Interviewer: The binder covers a largely helical surface of a DUF982 domain-containing protein from Mesorhizobium, where greasy side chains lie among charged ones.

The target is: MTLARCRKVARPTGAHHGPSNLHPSSARLPPTHWFSPPVPVSGEQTGMTHMVNTVEAASEHLLQWTKRGPKWNQAVRACMAALADQATPQEVRRCFRLAAMEEGKLVGAAEKA

The starting nanobody is: QVQLVESGGGLVQPGGSLRLSCAASRSISDALVVGWYRQAPGKERESVASHLLGGIIYYADSVKGRFTISRDNAKNTVYLQMNSLKPEDTAVYYCTTLYADEEPSSWGQGTQVTVSS

Structure prediction before any mutation:
Amino acid sequence: MTLARCRKVARPTGAHHGPSNLHPSSARLPPTHWFSPPVPVSGEQTGMTHMVNTVEAASEHLLQWTKRGPKWNQAVRACMAALADQATPQEVRRCFRLAAMEEGKLVGAAEKA
Amino acid sequence: QVQLVESGGGLVQPGGSLRLSCAASRSISDALVVGWYRQAPGKERESVASHLLGGIIYYADSVKGRFTISRDNAKNTVYLQMNSLKPEDTAVYYCTTLYADEEPSSWGQGTQVTVSS
């Protein structure tokens, strides 16, 4: 079973399970493309944990990272697709988590070492 | 295949300024990411500044307020303006790009920046 499916747009619509409580403010566009649960990553300094829950924040962290391997490439493409409404934020979450693991920045992951 | 050529490195005194340039063989208006990395002797490569298409910009904490990344799409050139240079900025600086249809991302050969009296 490959991880190549992190790039695939599986459900462009209808998968969103927003808040169950109705609010008049829900008619306002959200300012960001969010996903859940957050992905915990190390910041630039060791000991700082950032709980990443938006496509925009994931993009900022990706740009910080240095290895930029295949999972990083896939995560950047997923972010760009989601910002163009061609992929879901949840697909970004999956790709971003794999890129964080590849970079060695994923906090609290089951590490094989 | 994208070719990247860095220039503008050199020897400069502490507190000085340099502007690095990265000329690309392909239009950078289509690049998903343009960026600058550096690697000092005996250290791991680090991301210095990056610009995601659509406006998101990252700077390393060690360079915030001193360095500015920019791009000139008409010239297919990415810039790094480096002000208030410190000895710890001494490194080889690399330009990098990622395009949507590119695997792997492209890297230049690097330009040496030395900050020393």
């Amino acid at each position: 079973m490959t991880l190549a499916r992190c790039r695939k747009v599986a459900r462009p619509t209808g998968a969103h399970h927003g808040p169950s409580n109705l609010h008049p403010s829900s008619a306002r566009l959200p300012p960001t493309h969010w996903f859940s649960p957050p992905v915990p990553v190390s910041g630039e300094q060791t000991g700082m944990t950032h709980m990443v829950n938006t496509v925009e924040a994931a993009s900022e962290h990706l740009l910080q990272w240095t290895k930029r391997g295949p999972k990083w490439n896939q995560a950047v493409r997923a972010c760009m697709a989601a910002l163009a409404d061609q992929a879901t934020p949840q697909e970004v979450r999956r790709c971003f988590r794999l890129a964080a693991m590849e970079e060695g920045k994923l906090v609290g992951a089951a590490e094989k070492a | 295949q994208v070719q990247l050529v860095e220039s503008g490195g050199g020897l400069v005194q502490p507190g000085g300024s340099l502007r690095l340039s990265c000329a690309a063989s392909r239009s950078i208006s289509d690049a998903l990411v343009v960026g600058w990395y550096r690697q000092a002797p005996g250290k791991e490569r680090e991301s210095v500044a990056s610009h995601l298409l659509g406006g998101i910009i990252y700077y390393a904490d060690s360079v915030k307020g001193r360095f500015t990344i920019s791009r000139d799409n008409a010239k297919n050139t990415v810039y790094l303006q480096m002000n208030s240079l410190k000895p710890e900025d001494t490194a080889v600086y690399y330009c990098t790009t990622l395009y949507a249809d590119e695997e792997p991302s492209s890297w230049g050969q690097g330009t040496q920046v030395t900050v020393s009296s």

How do they meet?

Designer: All structures and binding changes here are computed, not measured, and numbering is sequential along each chain. The nanobody's CDR1 and CDR2 loops cover the target's Leu63 and Met80, its framework lies against Gln64 through Arg68, and CDR3 reaches Trp72, Asn73 and Arg77.

Interviewer: What happens with glutamate 103 to aspartate, in CDR3?

Designer: Predicted binding is essentially unchanged. Glu103 only grazes the target's Asn73 and Arg77. The shorter aspartate hydrogen-bonds to Asn73, but binder Ile56 loses target Glu56. The starting design stays.

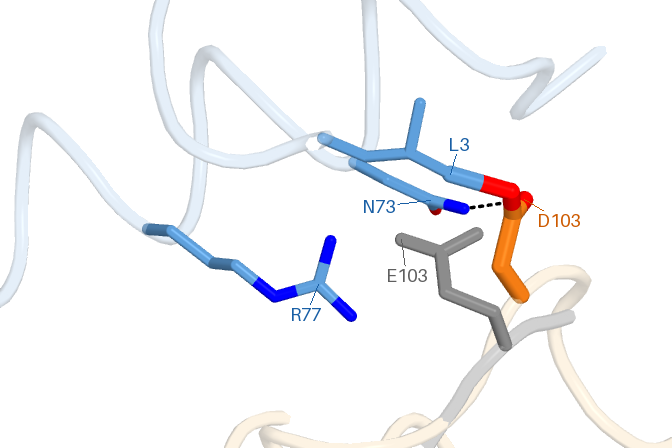
Glutamate 103 to aspartate near target Asn73 and Arg77, with the old side chain gray, the new orange and the target blue. Each close-up shows one of several predicted models, with close polar atoms joined by dashes; the text counts only contacts that most of the models share.

Interviewer: And glutamate 103 to threonine?

Designer: The score is again about level. Threonine makes no lasting contact, suggesting that this side chain contributes little here. We keep glutamate.

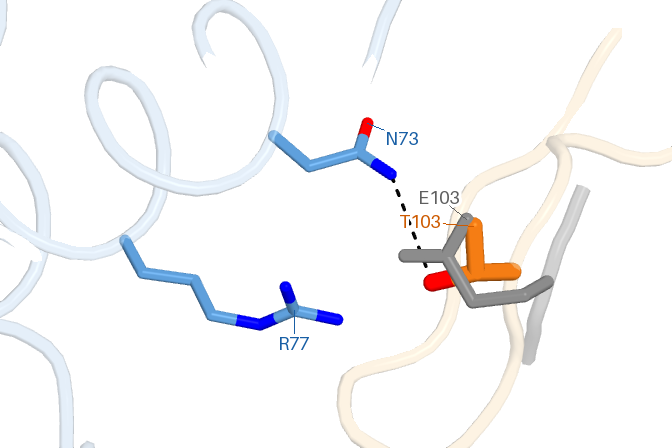
Glutamate 103 to threonine, with target Asn73 and Arg77.

Interviewer: What about glycine 55 to tryptophan, in CDR2?

Designer: Predicted binding is much stronger. Glycine has no steady contact, whereas tryptophan rests against the target's His16, Met80, Leu83 and Ala84. Covering that mostly nonpolar patch with a broad ring probably outweighs binder Leu53 leaving Met80. This becomes the running best.

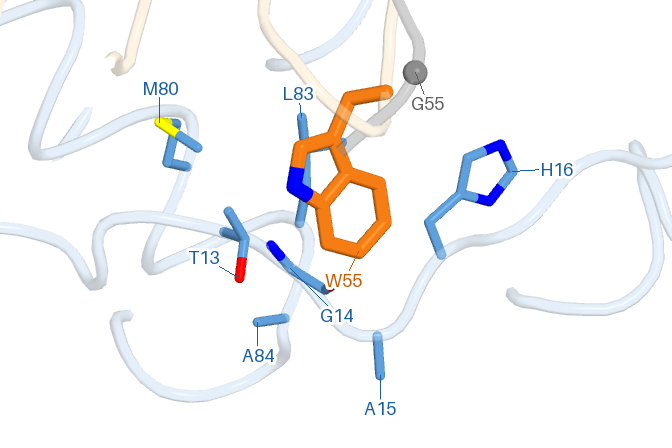
Glycine 55 to tryptophan, with target His16, Met80, Leu83 and Ala84.

Interviewer: Now leucine 32 to aspartate in CDR1, leucine 52 to lysine in CDR2, and proline 104 to valine in CDR3?

Designer: This design is far inferior by the score, and its position on the target is uncertain. Both leucines lie against target Met80 in the running best. Charges probably suit that greasy surface poorly, though no replacement is isolated.

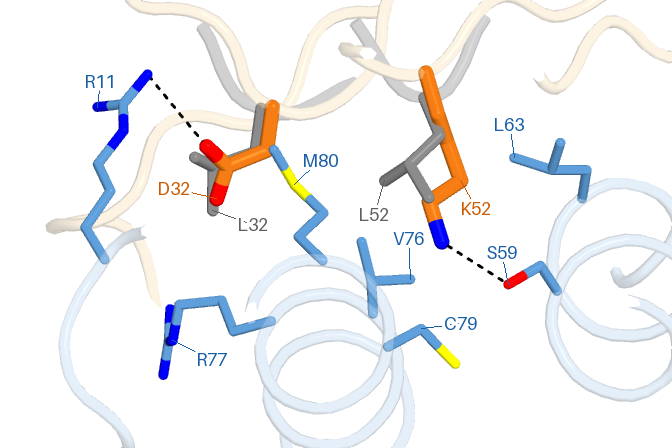
Leucine 32 to aspartate and leucine 52 to lysine, with target Leu63, Val76 and Met80.

Interviewer: How about leucine 32 to phenylalanine, tyrosine 58 to glutamine in CDR2, and glutamate 102 to aspartate in CDR3?

Designer: The modelled interaction gets much weaker. Phe32 adds contact with target Arg77, but Gln58 gives up target Leu63, and Asp102 loses the backbone hydrogen bond to Arg77. A salt bridge from binder Glu103 to Arg77 also goes. Any of these losses could matter.

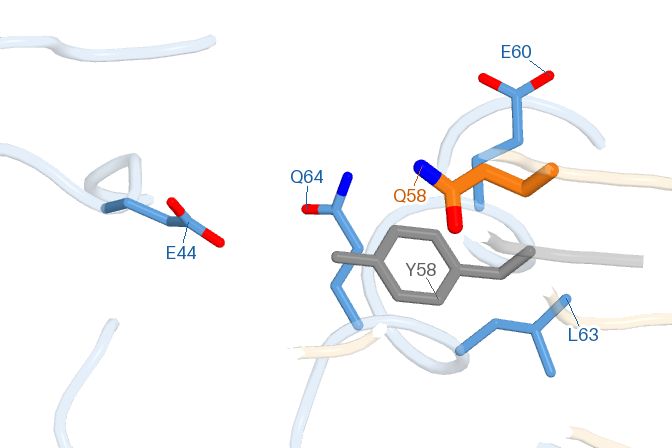
Tyrosine 58 to glutamine, with target Leu63 and Gln64.

Interviewer: What does glycine 54 to arginine do, in CDR2?

Designer: It leaves predicted binding far weaker. Neither residue touches the target steadily. Binder Glu103 loses its salt bridge to target Arg77, but local contacts don't explain the drop.

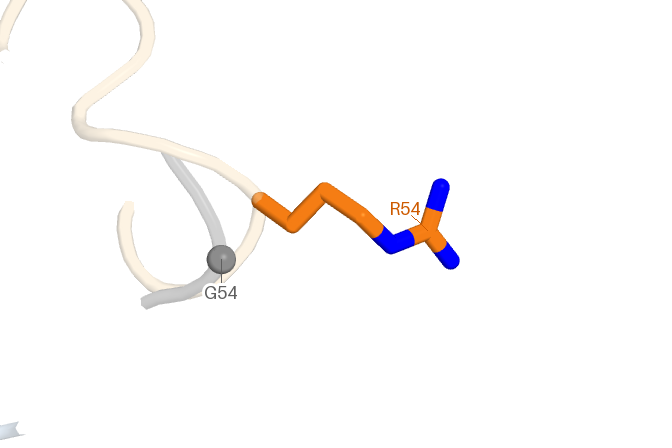
Glycine 54 to arginine, with no target residue close enough to draw.

Interviewer: And leucine 52 to phenylalanine, with leucine 98 to methionine and alanine 100 to arginine in CDR3?

Designer: By the score, it is inferior. Phe52 extends from target Met80 to Ser59, Leu63 and Val76, while Met98 adds Arg77 and Arg100 adds Met80. Binder Trp55, however, loses Ala84. The extra bulk may disturb the fit, so the running best stands.

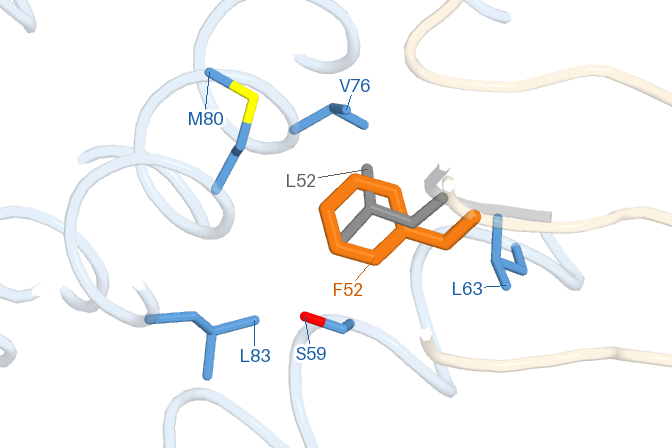
Leucine 52 to phenylalanine, with target Ser59, Leu63, Val76 and Met80.

Interviewer: What of serine 50 to histidine in CDR2, tyrosine 58 to phenylalanine, and glutamate 102 to methionine?

Designer: Predicted binding is much weaker. His50 and Phe58 still touch target Leu63, and His50 hydrogen-bonds to Arg68, but the binder shifts and Met102 loses the backbone bond to Arg77. A ring may crowd serine's small space, though the effects can't be separated.

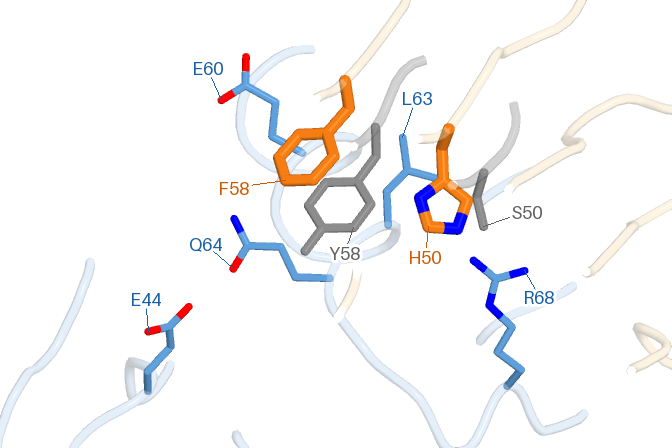
Tyrosine 58 to phenylalanine and serine 50 to histidine, with target Leu63, Gln64 and Arg68.

Interviewer: Suppose we combine aspartate 30 to proline in CDR1, glycine 54 to phenylalanine, and tyrosine 58 to phenylalanine?

Designer: The modelled interaction gets far weaker. Position 30 stays out of contact and position 58 keeps its partners. Phe54 reaches target Met80, while binder Trp55 loses Met80, Leu83 and Ala84, so the neighbouring rings may compete.

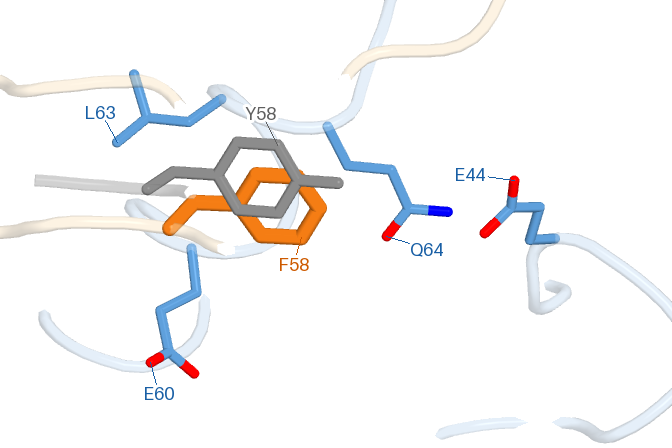
Tyrosine 58 to phenylalanine, with target Leu63 and Gln64.

Interviewer: Then tryptophan 55 to glycine, glutamate 102 to glutamine, and proline 104 to arginine?

Designer: That design is far inferior by the score. Gln102 keeps the backbone bond to target Arg77, and Arg104, like proline, only brushes Asn73. Losing tryptophan's nonpolar contacts is the likeliest cause.

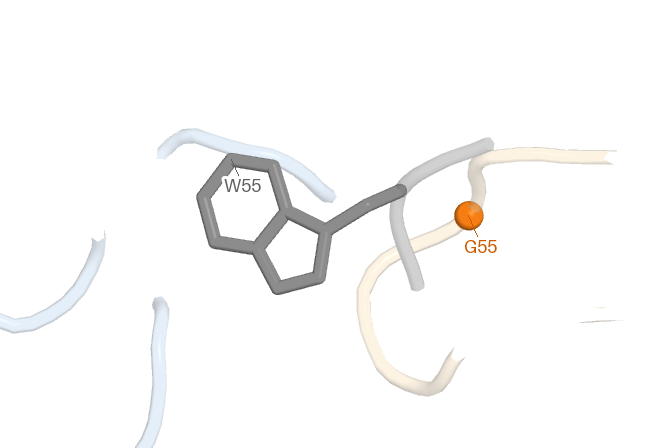
Tryptophan 55 to glycine, with no target residue close enough to draw.

Interviewer: And glycine 54 to valine, tryptophan 55 to glycine, and glutamate 102 to glutamine?

Designer: Predicted binding is weaker. Val54 touches target Met80 but covers less of the patch than Trp55 does, and Gln102 only skims Arg77. The running best keeps its tryptophan.

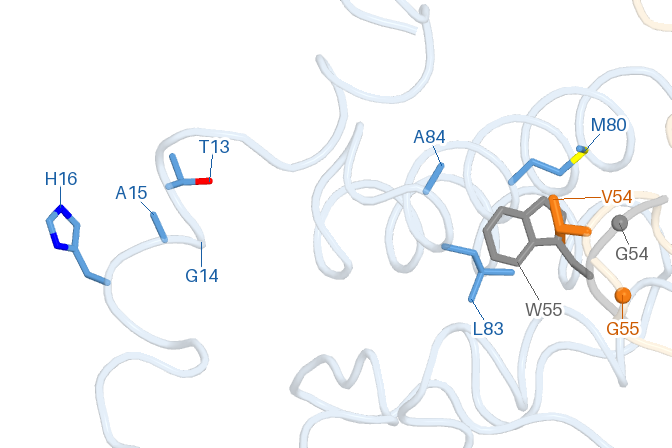
Tryptophan 55 to glycine and glycine 54 to valine, with target His16, Met80, Leu83 and Ala84.

Interviewer: What about leucine 32 to isoleucine, glycine 54 to proline, and alanine 100 to proline?

Designer: The modelled interaction gets stronger. Ile32 keeps target Met80 and adds Arg77. Pro54 has no steady contact, and Pro100 lacks alanine's backbone bond to Arg77 in this model. Prolines restrict the backbone and may steady the loops, but no single replacement can take credit. All three enter the running best.

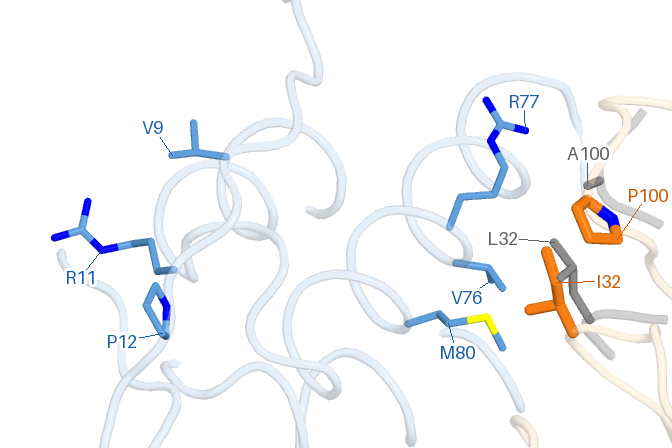
Leucine 32 to isoleucine and alanine 100 to proline, with target Arg77 and Met80.

Interviewer: Now glutamate 102 to glutamine, proline 104 to arginine, and serine 105 to glutamate, all in CDR3?

Designer: This design is superior by the score. Position 102 goes from grazing target Arg77 to backbone hydrogen bonds with Asn73 and Arg77, while Arg104 remains peripheral. Glu105 forms a salt bridge with target Arg68, which serine only brushes. Together these may outweigh hydrogen bonds lost by binder Tyr37, Arg45 and Ser50. The running best takes all three.

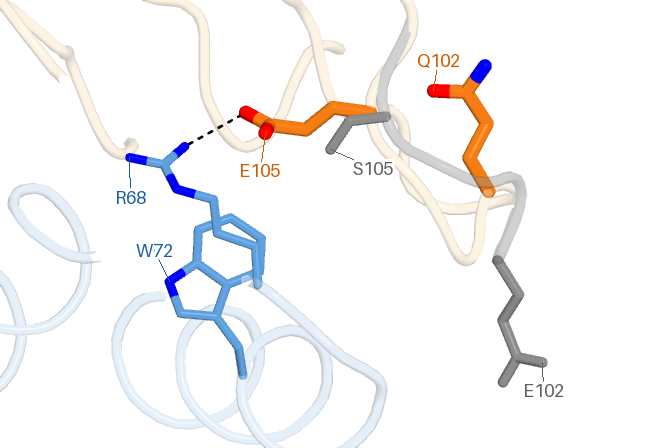
Glutamate 102 to glutamine and serine 105 to glutamate, with target Arg68 and Trp72.

Interviewer: What does tyrosine 58 to phenylalanine do alone?

Designer: Predicted binding holds about steady. Both rings lie against target Leu63 and Gln64, so the hydroxyl seems dispensable. The earlier declines involving Phe58 probably came from the accompanying replacements. Tyrosine stays.

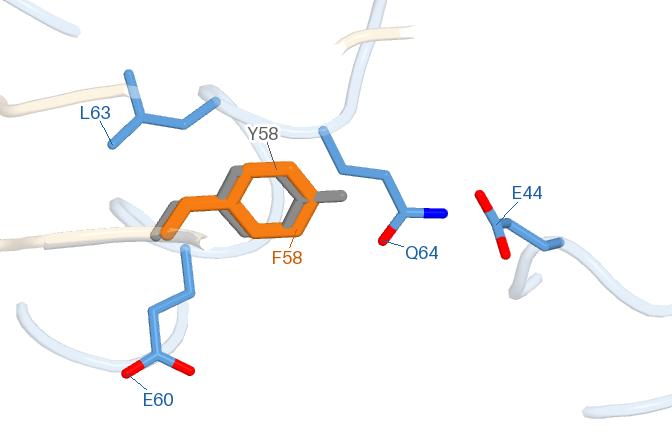
Tyrosine 58 to phenylalanine, with target Leu63 and Gln64.

Interviewer: And isoleucine 32 to arginine, serine 50 to threonine, and tyrosine 99 to arginine in CDR3?

Designer: The modelled interaction gets much weaker, and no reliable placement emerges. Ile32 and Tyr99 sit near target Arg77, so arginines there might be repelled. A branched threonine could also crowd target Leu63, but both explanations are tentative.

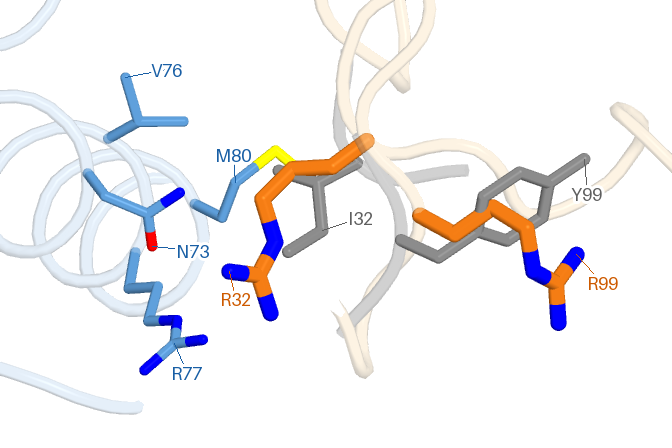
Isoleucine 32 to arginine and tyrosine 99 to arginine, with target Arg77 and Met80.

Interviewer: How does tyrosine 58 to proline fare?

Designer: Predicted binding is far weaker. Proline keeps target Leu63 but trades Gln64 for Glu60, and binder Pro54 and Trp55 lose Leu83. It probably removes a useful aromatic face and distorts the strand.

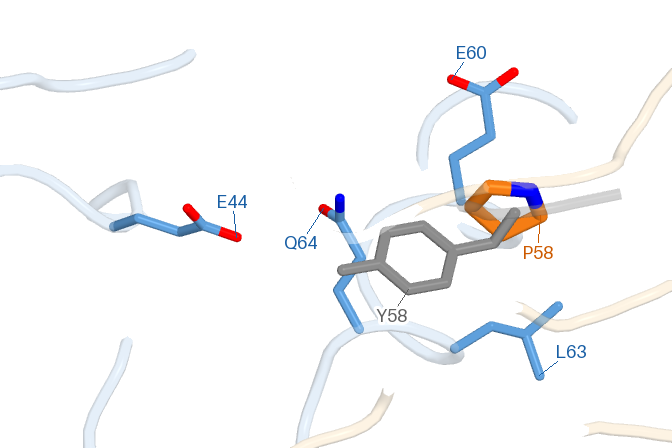
Tyrosine 58 to proline, with target Glu60, Leu63 and Gln64.

Interviewer: What about isoleucine 32 to leucine, arginine 104 to proline, and glutamate 105 to serine?

Designer: The result is far inferior by the score. Positions 32 and 104 keep their contacts, but Ser105 loses the salt bridge to target Arg68, and binder Gln102 loses its bond to Asn73. Binder Tyr37 and Ser50 regain hydrogen bonds, apparently without compensating. This supports a role for Glu105 without isolating it.

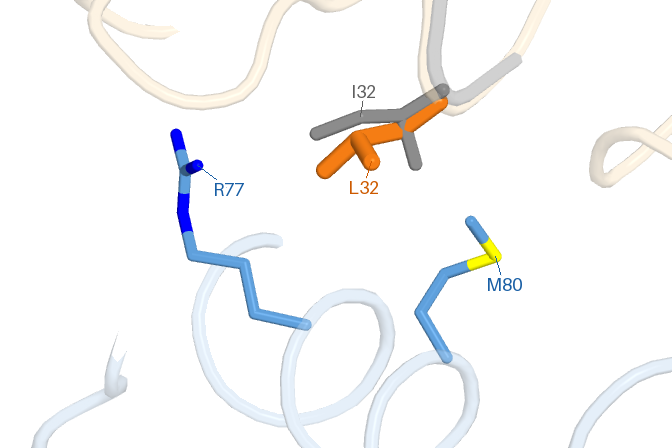
Isoleucine 32 to leucine, with target Arg77 and Met80.

Interviewer: Which design is best overall?

Designer: The one carrying Ile32, Pro54, Trp55, Pro100, Gln102, Arg104 and Glu105. Its predicted binding is far stronger than the starting design's, and its interface is modelled with confidence.

Its sequence is: QVQLVESGGGLVQPGGSLRLSCAASRSISDAIVVGWYRQAPGKERESVASHLLPWIIYYADSVKGRFTISRDNAKNTVYLQMNSLKPEDTAVYYCTTLYPDQERESWGQGTQVTVSS

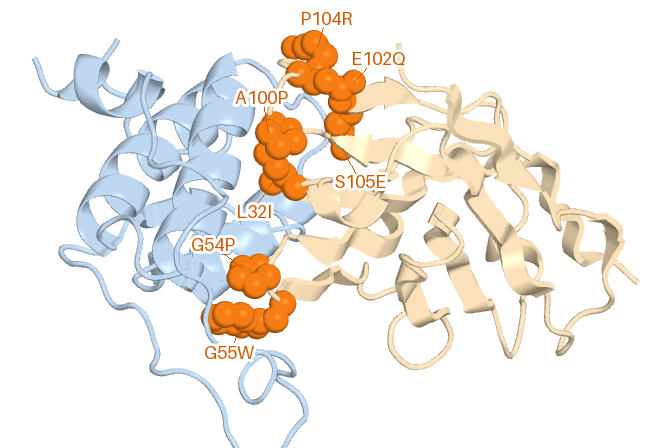
The final complex, with the target pale blue, the binder pale orange and side chains that differ from the start as orange spheres.

Interviewer: So what does this target want from a binder?

Designer: The predictions favor nonpolar cover for its Met80 and Leu83, from binder Ile32, Leu53, Pro54, Ile56 and especially Trp55, the only replacement that helps in isolation. Trp55 also reaches target Pro30 in the final model. Target Leu63 and Gln64 suit an aromatic ring at binder position 58, with a small serine at 50 nearby.

On the polar side, they favor CDR3 backbone hydrogen bonds to target Asn73 and Arg77, and an acidic side chain at 105 facing Arg68, although that evidence comes from grouped replacements. They disfavor arginine at 54, proline at 58 and removing Trp55. Less certainly, they argue against charges at 32 and 52, and against added bulk that pushes the tryptophan off its patch.